User: I have an antibody Fv and its target, a cadherin domain of human protocadherin alpha-9.

Target: QLHYSVPEEAEHGTFVGRIAQDLGLELAELVPRLFQLDSKGRGDLLEVNLQNGILFVNSRIDREELCGRSAECSIHLEVIVDRPLQVFHVDVEVKDINDNPPVF

Starting design: VH: EVQLVESGGGLVQPGGSLRLSCAASGFTFSDRDMHWVRQAPGKGLEWVAYIYTSVGYTSYADSVKGRFTISADTSKNTAYLQMNSLRAEDTAVYYCARAKRPRMGSFGYWGQGTLVTVSS VL: DIQMTQSPSSLSASVGDRVTITCRASQSNGWRAAWYQQKPGKAPKLLIYSDDTLQSGVPSRFSGSRSGTDFTLTISSLQPEDFATYYCQQPSGSTFTFGQGTKVEIK

Folding the sequences together gives this model.
């Protein structure tokens, strides 16, 4: 299972990871093998550029809207390819920008 | 506000040719799967072909391989289906279709369809 | 190639009925099913994708499930606007195979 992270409020185009490379998939096989990214109802937040195999932020991430005040905020993805059929699980943690609040 | 509009259907004799167009709006056309799906009168849906526009990869149903060619012009946001050596069994309404998100494989957006009739 | 066999081919039902349509894939391959509604003279409309995920704007009375190679569309309480033909689809390889359809008619 693959793990990535992005900061909260990440903008469109923010790099997330080299998902094709990390899964051992060649760029040339992605389109013929019908590479699919399934995010189970959150499919507009993250996307893969099939020319370079990079997972990136497709829509602005708002951690508060996505996860509220939960301490844990992750986007769970499945990558599906054919010929042969393979399913990979990917988690993307949405990190709180202010992880260390100031203390006096 | 994704819109797909097919055109180019009509009556054609067996052995003839016809070119269908699918004009797209409301999304970035480069980097998308575009599909053609047909439905013969009174029959079910049959997938025909697709193109992945950024690299020009194509795939076809066995029933149309060698006779039909799918293509795209990203500068015009338009996909095409060139149909050659037409047969009576190619008579159908032809829809262009697209997944709601890239690479989903299920079709969230459809055009209105264009009728192709192949008869002598 | 994978064949998708829908049953029943047609059914008659009354408003308020629970309707169940089954689609069986010819092989177990792990691909996810989709379901479409089509009314006469209109393009198909996506209802369910990834076996059980409801498409935006589709009423919650529609649901999907999978058990092995069996895929099921359920309408929990049939409404007048639901009388239509329904198709399953498995986006398998490069063939994107559809079932043959199930016509739901008023009783």
């Amino acid at each position: 299972q693959l793990h990535y992270s992005v900061p909260e409020e990440a903008e469109h185009g923010t790099f997330v990871g080299r998902i094709a490379q990390d899964l051992g998939l060649e760029l040339a096989e992605l389109v013929p093998r019908l590479f699919q990214l399934d995010s189970k109802g959150r499919g507009d937040l993250l996307e893969v550029n099939l020319q370079n195999g990079i997972l990136f932020v497709n829509s602005r991430i708002d951690r508060e809207e996505l996860c509220g005040r939960s301490a844990e905020c992750s986007i769970h993805l499945e990558v599906i390819v054919d010929r042969p059929l393979q399913v990979f699980h990917v988690d993307v943690e949405v990190k709180d920008i202010n992880d260390n609040p100031p203390v006096f | 506000e994704v819109q797909l509009v097919e055109s180019g259907g009509g009556l054609v004799q067996p052995g003839g040719s016809l070119r269908l167009s699918c004009a797209a709006s409301g999304f970035t056309f480069s980097d998308r799967d575009m599909h053609w799906v047909r439905q013969a009168p009174g029959k079910g849906l049959e997938w025909v072909a697709y193109i992945y526009t950024s690299v020009g990869y194509t795939s076809y149903a066995d029933s149309v391989k060698g006779r039909f060619t799918i293509s795209a012009d990203t500068s015009k946001n338009t996909a095409y289906l060139q149909m050659n050596s037409l047969r009576a069994e190619d008579t159908a309404v032809y829809y262009c279709a697209r997944a709601k998100r890239p690479r989903m494989g299920s079709f969230g957006y459809w055009g209105q369809g264009t009728l192709v009739t192949v008869s002598s | 190639d994978i064949q998708m066999t829908q049953s029943p081919s047609s059914l008659s039902a009354s408003v308020g009925d629970r309707v169940t349509i089954t689609c069986r894939a010819s092989q177990s391959n792990g691909w996810r099913a989709a379901w479409y509604q089509q009314k006469p003279g209109k393009a198909p409309k996506l209802l369910i994708y990834s076996d059980d995920t409801l498409q935006s704007g589709v009423p919650s009375r529609f649901s999907g499930s999978r058990s092995g190679t069996d895929f099921t569309l359920t309408i929990s309480s049939l409404q007048p606007e639901d009388f239509a033909t329904y198709y399953c689809q498995q986006p398998s390889g490069s063939t994107f195979t559809f079932g043959q359809g199930t016509k739901v008619e008023i009783k």

How does the design sit on the target?

Advisor: It has no reliably predicted placement. Every structure and binding effect here is computed rather than measured. H: and L: mark the antibody's heavy and light chains, each numbered sequentially, and unprefixed residues are the target's. Each candidate is compared with the reference, the best design so far.

User: If H:tyrosine 57 to aspartate were the only difference from the reference, would binding remain the same?

Advisor: No, it is predicted to decrease. Neither version of this CDR-H2 position gives a dependable pose, so contacts cannot explain why.

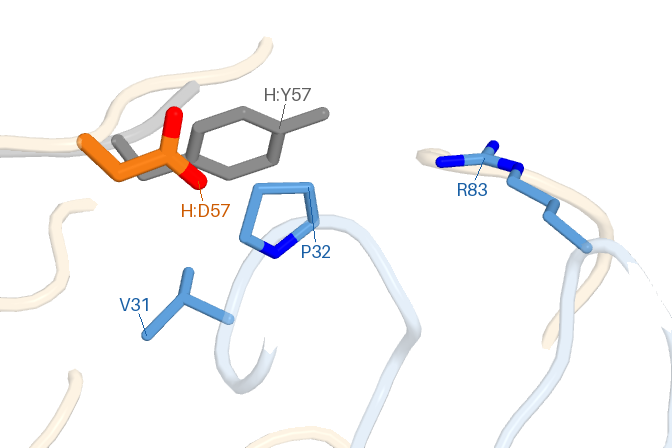
H:tyrosine 57 to aspartate with Val31, Pro32 and Arg83, showing the old side chain in gray, the new in orange and target residues in blue. These views use one predicted model apiece and draw its polar contacts as dashes; a bond that most other predictions lack is treated as absent in the text.

User: Is H:tyrosine 52 to leucine favourable or unfavourable?

Advisor: Unfavourable for predicted binding. CDR-H2 gives up an aromatic ring, but with the placement still uncertain, the cause is unclear.

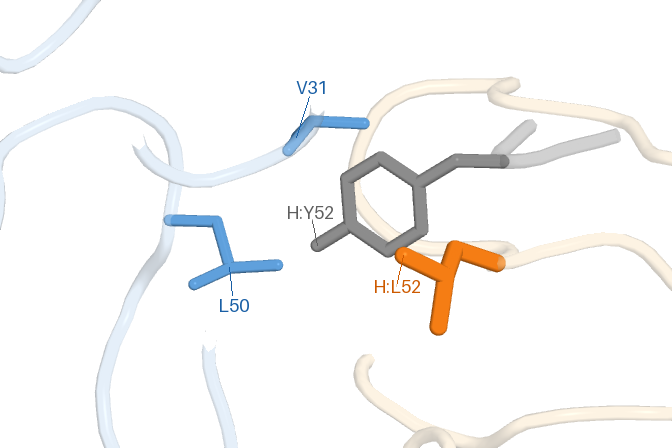
H:tyrosine 52 to leucine, with Val31 and Leu50.

User: Does binding survive L:arginine 32 to tryptophan plus L:serine 94 to tyrosine intact?

Advisor: No, it is expected to weaken. These aromatics in CDR-L1 and CDR-L3 leave the pose unresolved, and their effects cannot be separated.

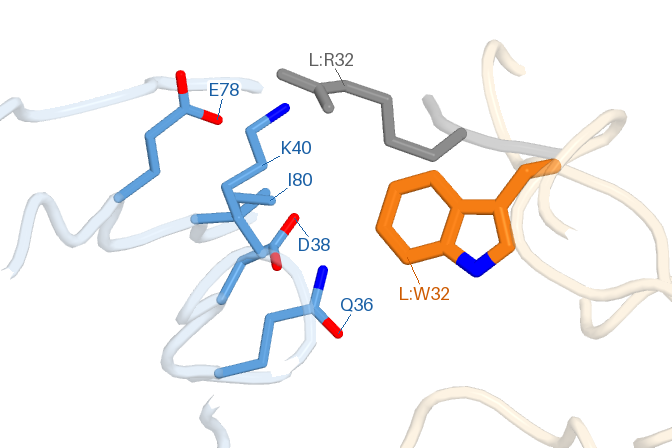
L:arginine 32 to tryptophan, with Asp38, Glu78 and Ile80.

User: Is H:glycine 105 to threonine worth synthesizing for tighter binding?

Advisor: Likely yes: predicted binding improves, and this becomes the reference. A defined pose emerges, with H:Thr105 in CDR-H3 hydrogen-bonding to Gln36 on a target strand. Threonine supplies a hydroxyl that glycine lacks and may also steady the loop.

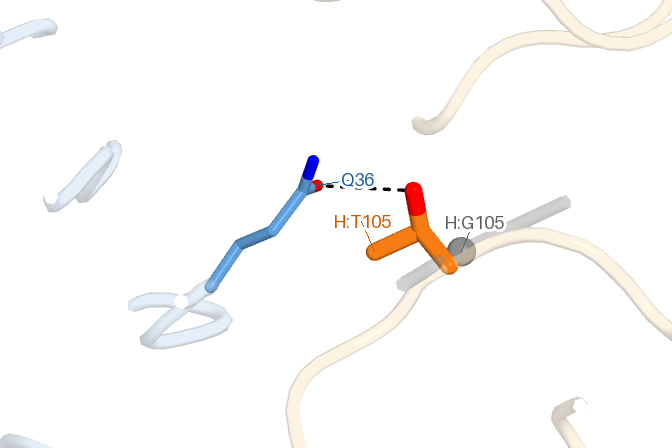
H:glycine 105 to threonine, with Gln36.

User: True or false: with H:tyrosine 57 to tryptophan, the antibody binds less well than the reference.

Advisor: True, much less well in the prediction. H:Tyr57 rests against Val31 and Pro32, whereas tryptophan leaves no trustworthy pose. That small nonpolar patch may suit tyrosine's particular size and shape.

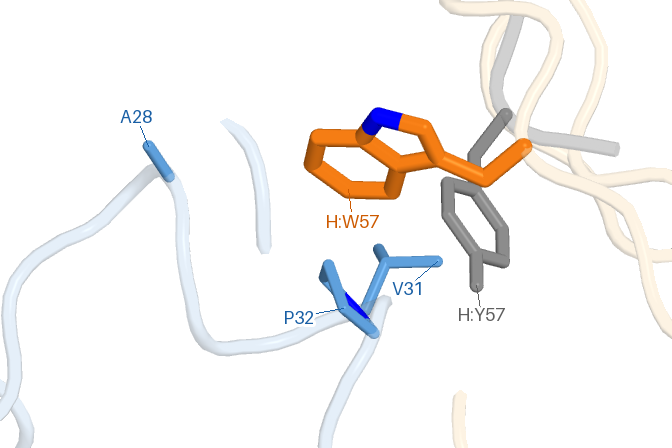
H:tyrosine 57 to tryptophan, with Ala28, Val31 and Pro32.

User: Would binding stay the same with H:arginine 101 to asparagine and L:serine 50 to aspartate?

Advisor: No, it is predicted to fall sharply. In the reference, H:Arg101 of CDR-H3 forms a salt bridge with Asp44 and a hydrogen bond to the Gly43 backbone, while L:Ser50 of CDR-L2 hydrogen-bonds to Asp38 and Lys40. The candidate has no settled pose. Both changes make the antibody more negative near target acids, so either could be responsible.

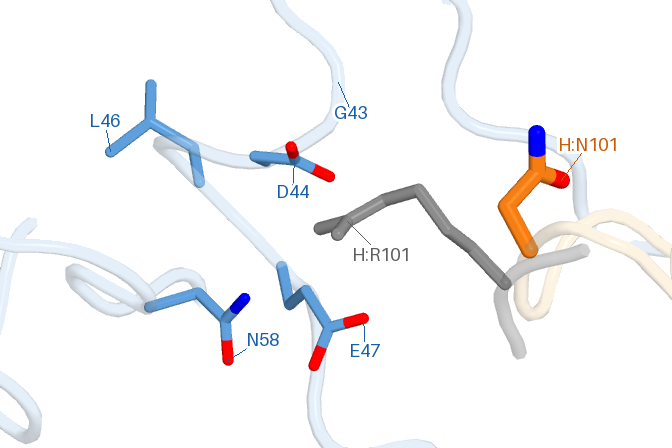
H:arginine 101 to asparagine, overlaid on the reference pose, with Gly43, Asp44 and Glu47.

User: Is L:arginine 32 to glutamate favourable or unfavourable?

Advisor: Strongly unfavourable, as modelled. L:Arg32 makes salt bridges with Asp38 and Glu78, despite the like charge of Lys40 nearby. With glutamate the pose becomes uncertain, probably because both acids repel it.

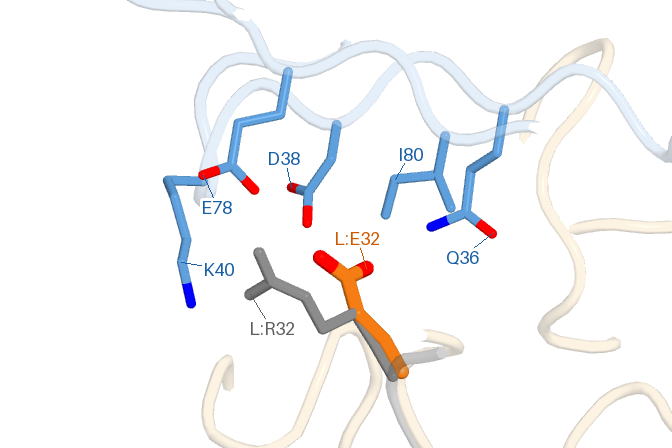
L:arginine 32 to glutamate, overlaid on the reference pose, with Asp38, Lys40 and Glu78.

User: Does binding survive H:arginine 101 to asparagine on its own?

Advisor: No, predicted binding weakens greatly, so this change is damaging even without L:Asp50. No reliable pose remains. Short, neutral asparagine cannot replace the salt bridge to Asp44, which suggests that arginine anchors the loop.

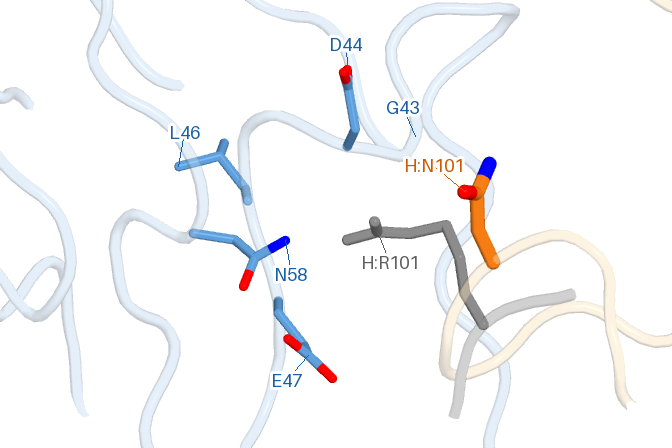
H:arginine 101 to asparagine, with Gly43, Asp44 and Glu47.

User: Is a candidate with H:tyrosine 57 to histidine and H:arginine 101 to aspartate worth making?

Advisor: No, it is expected to bind far worse, and its placement is undefined. Histidine offers Val31 and Pro32 a smaller, more polar ring, while aspartate would face Asp44 with a like charge. Losing arginine could be enough, so histidine's share is unknown.

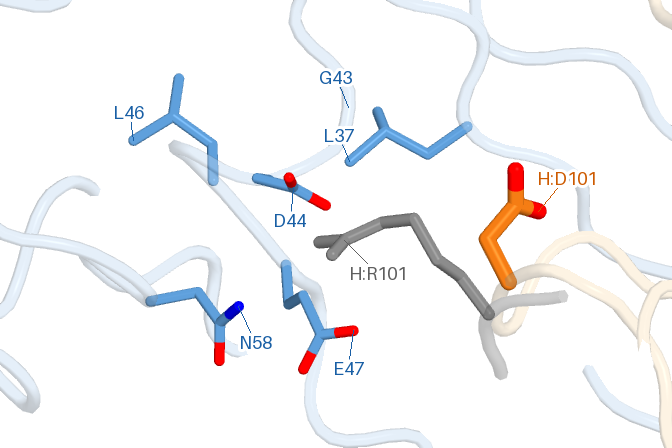
H:arginine 101 to aspartate, overlaid on the reference pose, with Asp44 and Glu47.

User: True or false: H:arginine 103 to serine leaves the antibody binding less well.

Advisor: False; predicted binding is far better, making this the reference. In CDR-H3, H:Arg103 lies against Gln36, Leu37 and Leu50 and hydrogen-bonds to the Val48 backbone. Serine keeps the backbone-to-backbone bond with Leu37, touches Phe35 and hydrogen-bonds to Glu47. Elsewhere, H:Asp31 meets Gln51, and L:Ser50 loses its bond to Lys40. A small polar residue plausibly fits these strands better than a long charged one beside leucines.

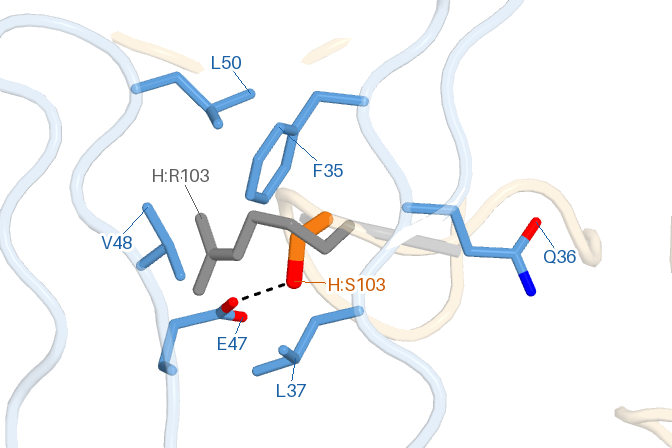
H:arginine 103 to serine, with Phe35, Leu37, Glu47 and Leu50.

User: If H:aspartate 33 to tyrosine were the only difference, would binding remain the same?

Advisor: No, it is predicted to increase, and the change joins the reference. The CDR-H1 aspartate has no steady target partner, while tyrosine covers Val31 and Leu34, probably burying more nonpolar surface. H:Ser103 adds a backbone hydrogen bond to Glu47 and H:Pro102 reaches Leu50, although H:Tyr50 lets go of Leu34.

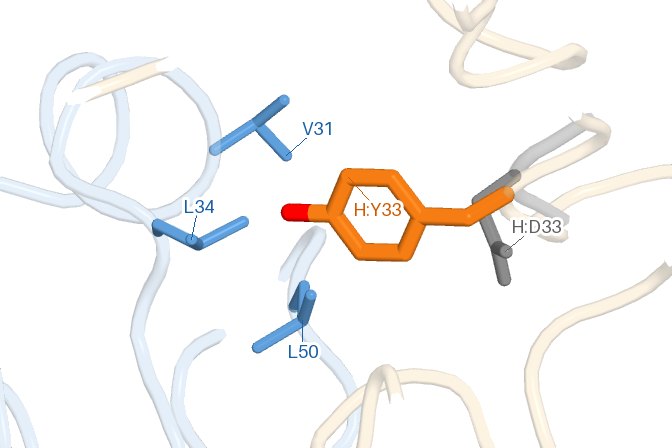
H:aspartate 33 to tyrosine, with Val31, Leu34 and Leu50.

User: Is H:arginine 101 to histidine favourable or unfavourable?

Advisor: Very unfavourable for computed binding. Arginine now forms salt bridges with both Asp44 and Glu47, but histidine manages only a hydrogen bond to Asp44. Gains elsewhere, including a salt bridge from L:Asp52 to Lys40, do not compensate. As with asparagine, the missing reach and charge are the likely cause.

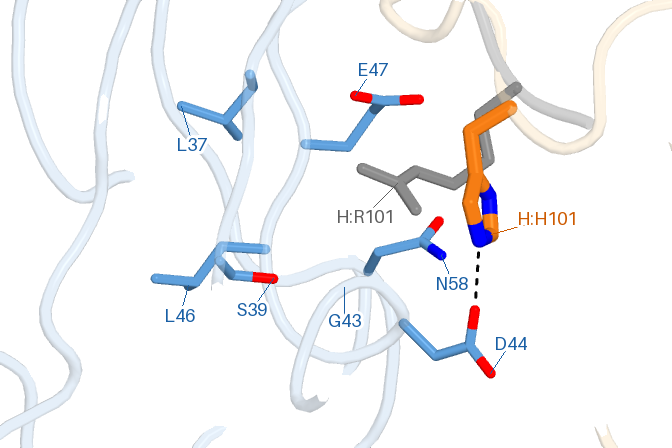
H:arginine 101 to histidine, with Asp44 and Glu47.

User: Does binding survive H:threonine 53 to proline plus L:tryptophan 31 to leucine intact?

Advisor: Yes, it improves in the prediction, and both enter the reference. Neither threonine nor proline at this CDR-H2 position steadily contacts the target. In CDR-L1, tryptophan touches Leu34, Gln36, Ile80 and Asp82, while leucine retains only Asp82. Meanwhile, H:Tyr33 bonds to the Val31 backbone and H:Tyr50 settles against Val31 and Leu34, as some contacts with Gln51 disappear. A better fit around Val31 may explain the gain, but neither change can be credited alone.

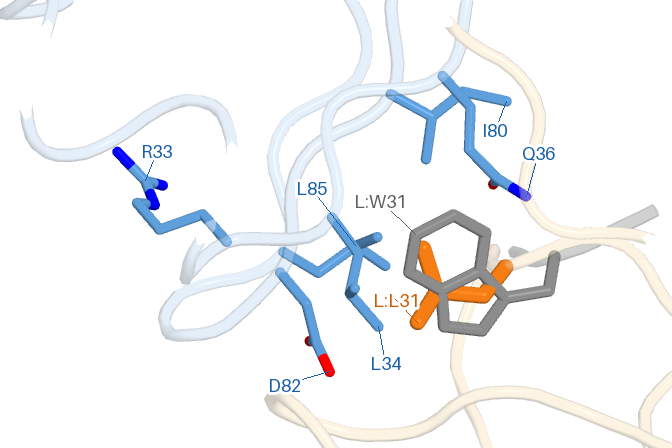
L:tryptophan 31 to leucine, with Leu34, Gln36, Ile80 and Asp82.

User: Is H:tyrosine 33 to leucine with H:proline 102 to alanine worth synthesizing?

Advisor: No, it is predicted to bind worse. Leucine still touches Val31 but loses tyrosine's hydrogen bond and its contact with Leu34. In CDR-H3, alanine keeps proline's contact with Glu47 and adds a backbone bond to Leu37. The pose shifts, and H:Tyr52 parts from Leu50. Either the lost aromatic or a looser loop could be to blame.

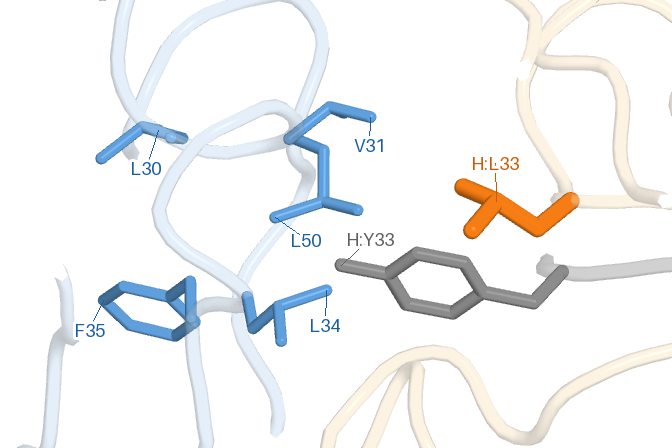
H:tyrosine 33 to leucine, with Val31, Leu34 and Phe35.

User: True or false: with H:valine 55 to alanine, binding falls short of the reference.

Advisor: True, according to the prediction. This CDR-H2 valine nestles against Val31 and Gln51, whereas alanine only grazes Val31, apparently too small to fill the space. L:Ser94 also loses its hydrogen bond to the Pro32 backbone.

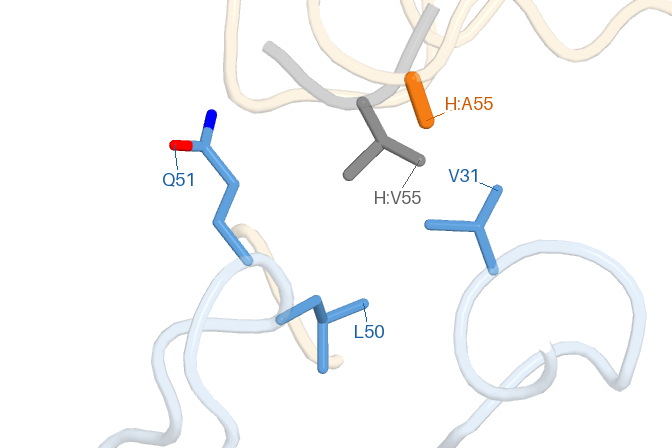
H:valine 55 to alanine, with Val31, Leu50 and Gln51.

User: Would binding stay the same with H:proline 102 to serine alone?

Advisor: No, a large decrease is predicted. Serine trades proline's contact with Glu47 for a hydrogen bond to the Val48 backbone, and the pose moves. H:Lys100 takes over the Asp44 salt bridge from H:Arg101, while H:Tyr50 and H:Val55 leave Val31. Since the alanine candidate also shifts, proline's rigidity may hold the loop in position.

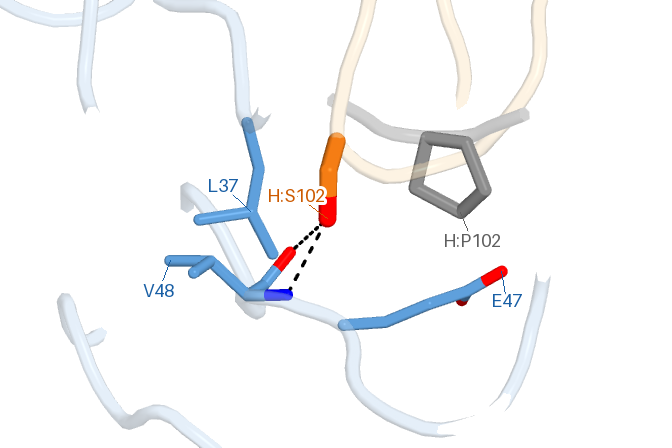
H:proline 102 to serine, with Leu37, Glu47 and Val48.

User: Is L:arginine 32 to tyrosine favourable or unfavourable?

Advisor: Neither; predicted binding is about the same, so the reference keeps arginine. Tyrosine gives up both salt bridges but lies against Asp38, hydrogen-bonds to Glu78 and retains the Ile80 contact. It also removes the like charge beside Lys40. These effects seem to balance, so positive charge looks optional here.

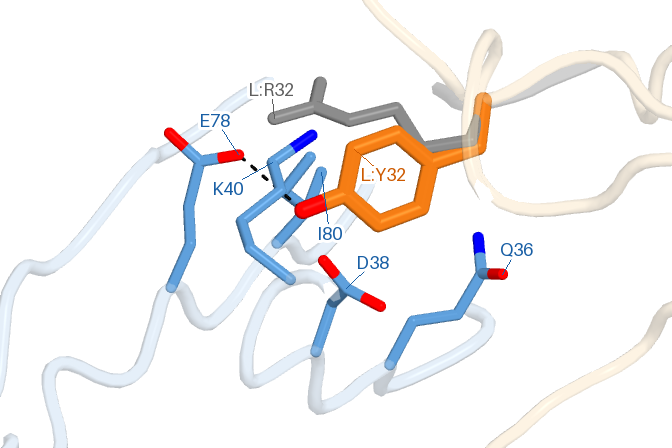
L:arginine 32 to tyrosine, with Asp38, Lys40, Glu78 and Ile80.

User: Does binding survive L:asparagine 29 to methionine intact?

Advisor: Yes, it is expected to be essentially unchanged, and the reference stands. Both side chains only brush Leu85, suggesting that this CDR-L1 position lies at the interface's edge.

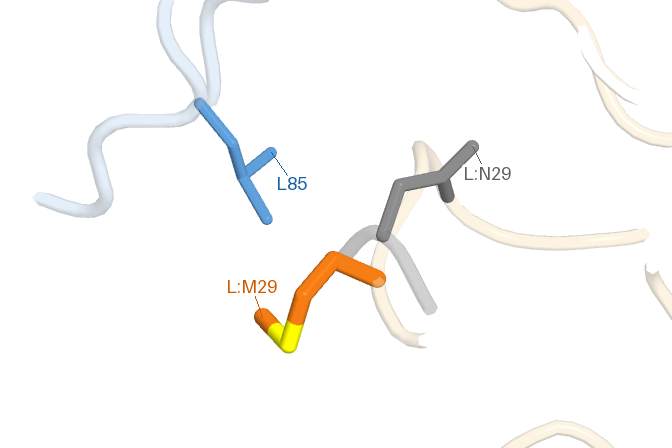
L:asparagine 29 to methionine, with Leu85.

User: Which design is best overall?

Advisor: The one carrying H:Tyr33, H:Pro53, H:Ser103, H:Thr105 and L:Leu31. It is predicted to bind far better than the starting design, with a confidently modelled interface.

Its sequence: VH: EVQLVESGGGLVQPGGSLRLSCAASGFTFSDRYMHWVRQAPGKGLEWVAYIYPSVGYTSYADSVKGRFTISADTSKNTAYLQMNSLRAEDTAVYYCARAKRPSMTSFGYWGQGTLVTVSS VL: DIQMTQSPSSLSASVGDRVTITCRASQSNGLRAAWYQQKPGKAPKLLIYSDDTLQSGVPSRFSGSRSGTDFTLTISSLQPEDFATYYCQQPSGSTFTFGQGTKVEIK

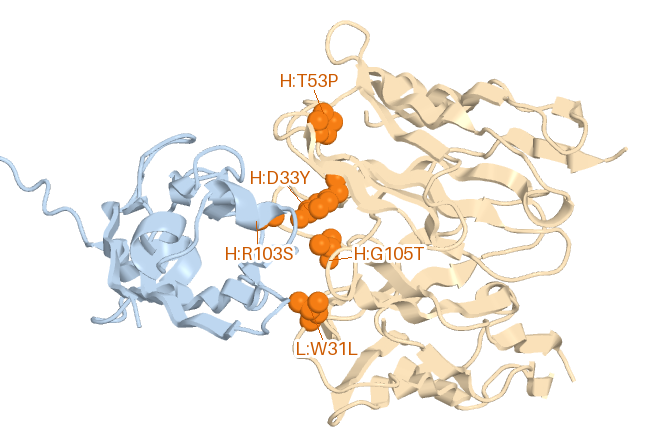
The final complex, with the target pale blue, the antibody pale orange and side chains that differ from the start as orange spheres.

User: What does this target want from a binder?

Advisor: The predictions favour a long, positive side chain at H:101, where arginine pairs with Asp44 and Glu47. Beside it, they favour rigid proline at H:102, small polar serine at H:103, whose backbone bonds to Leu37, and threonine at H:105 to meet Gln36.

Around the nonpolar Val31, Pro32 and Leu34, they favour tyrosines at H:33, H:52 and H:57 and valine at H:55, with H:Tyr50 also contributing contacts. Facing Asp38 and Glu78, L:32 accepts arginine or tyrosine. H:Pro53 and L:Leu31 are supported only as a pair.

The changes to avoid, on these predictions, are an acid at L:32, a shorter or uncharged residue at H:101, serine at H:102, alanine at H:55, and swapping out the tyrosines at H:52 and H:57, even for a larger ring at H:57.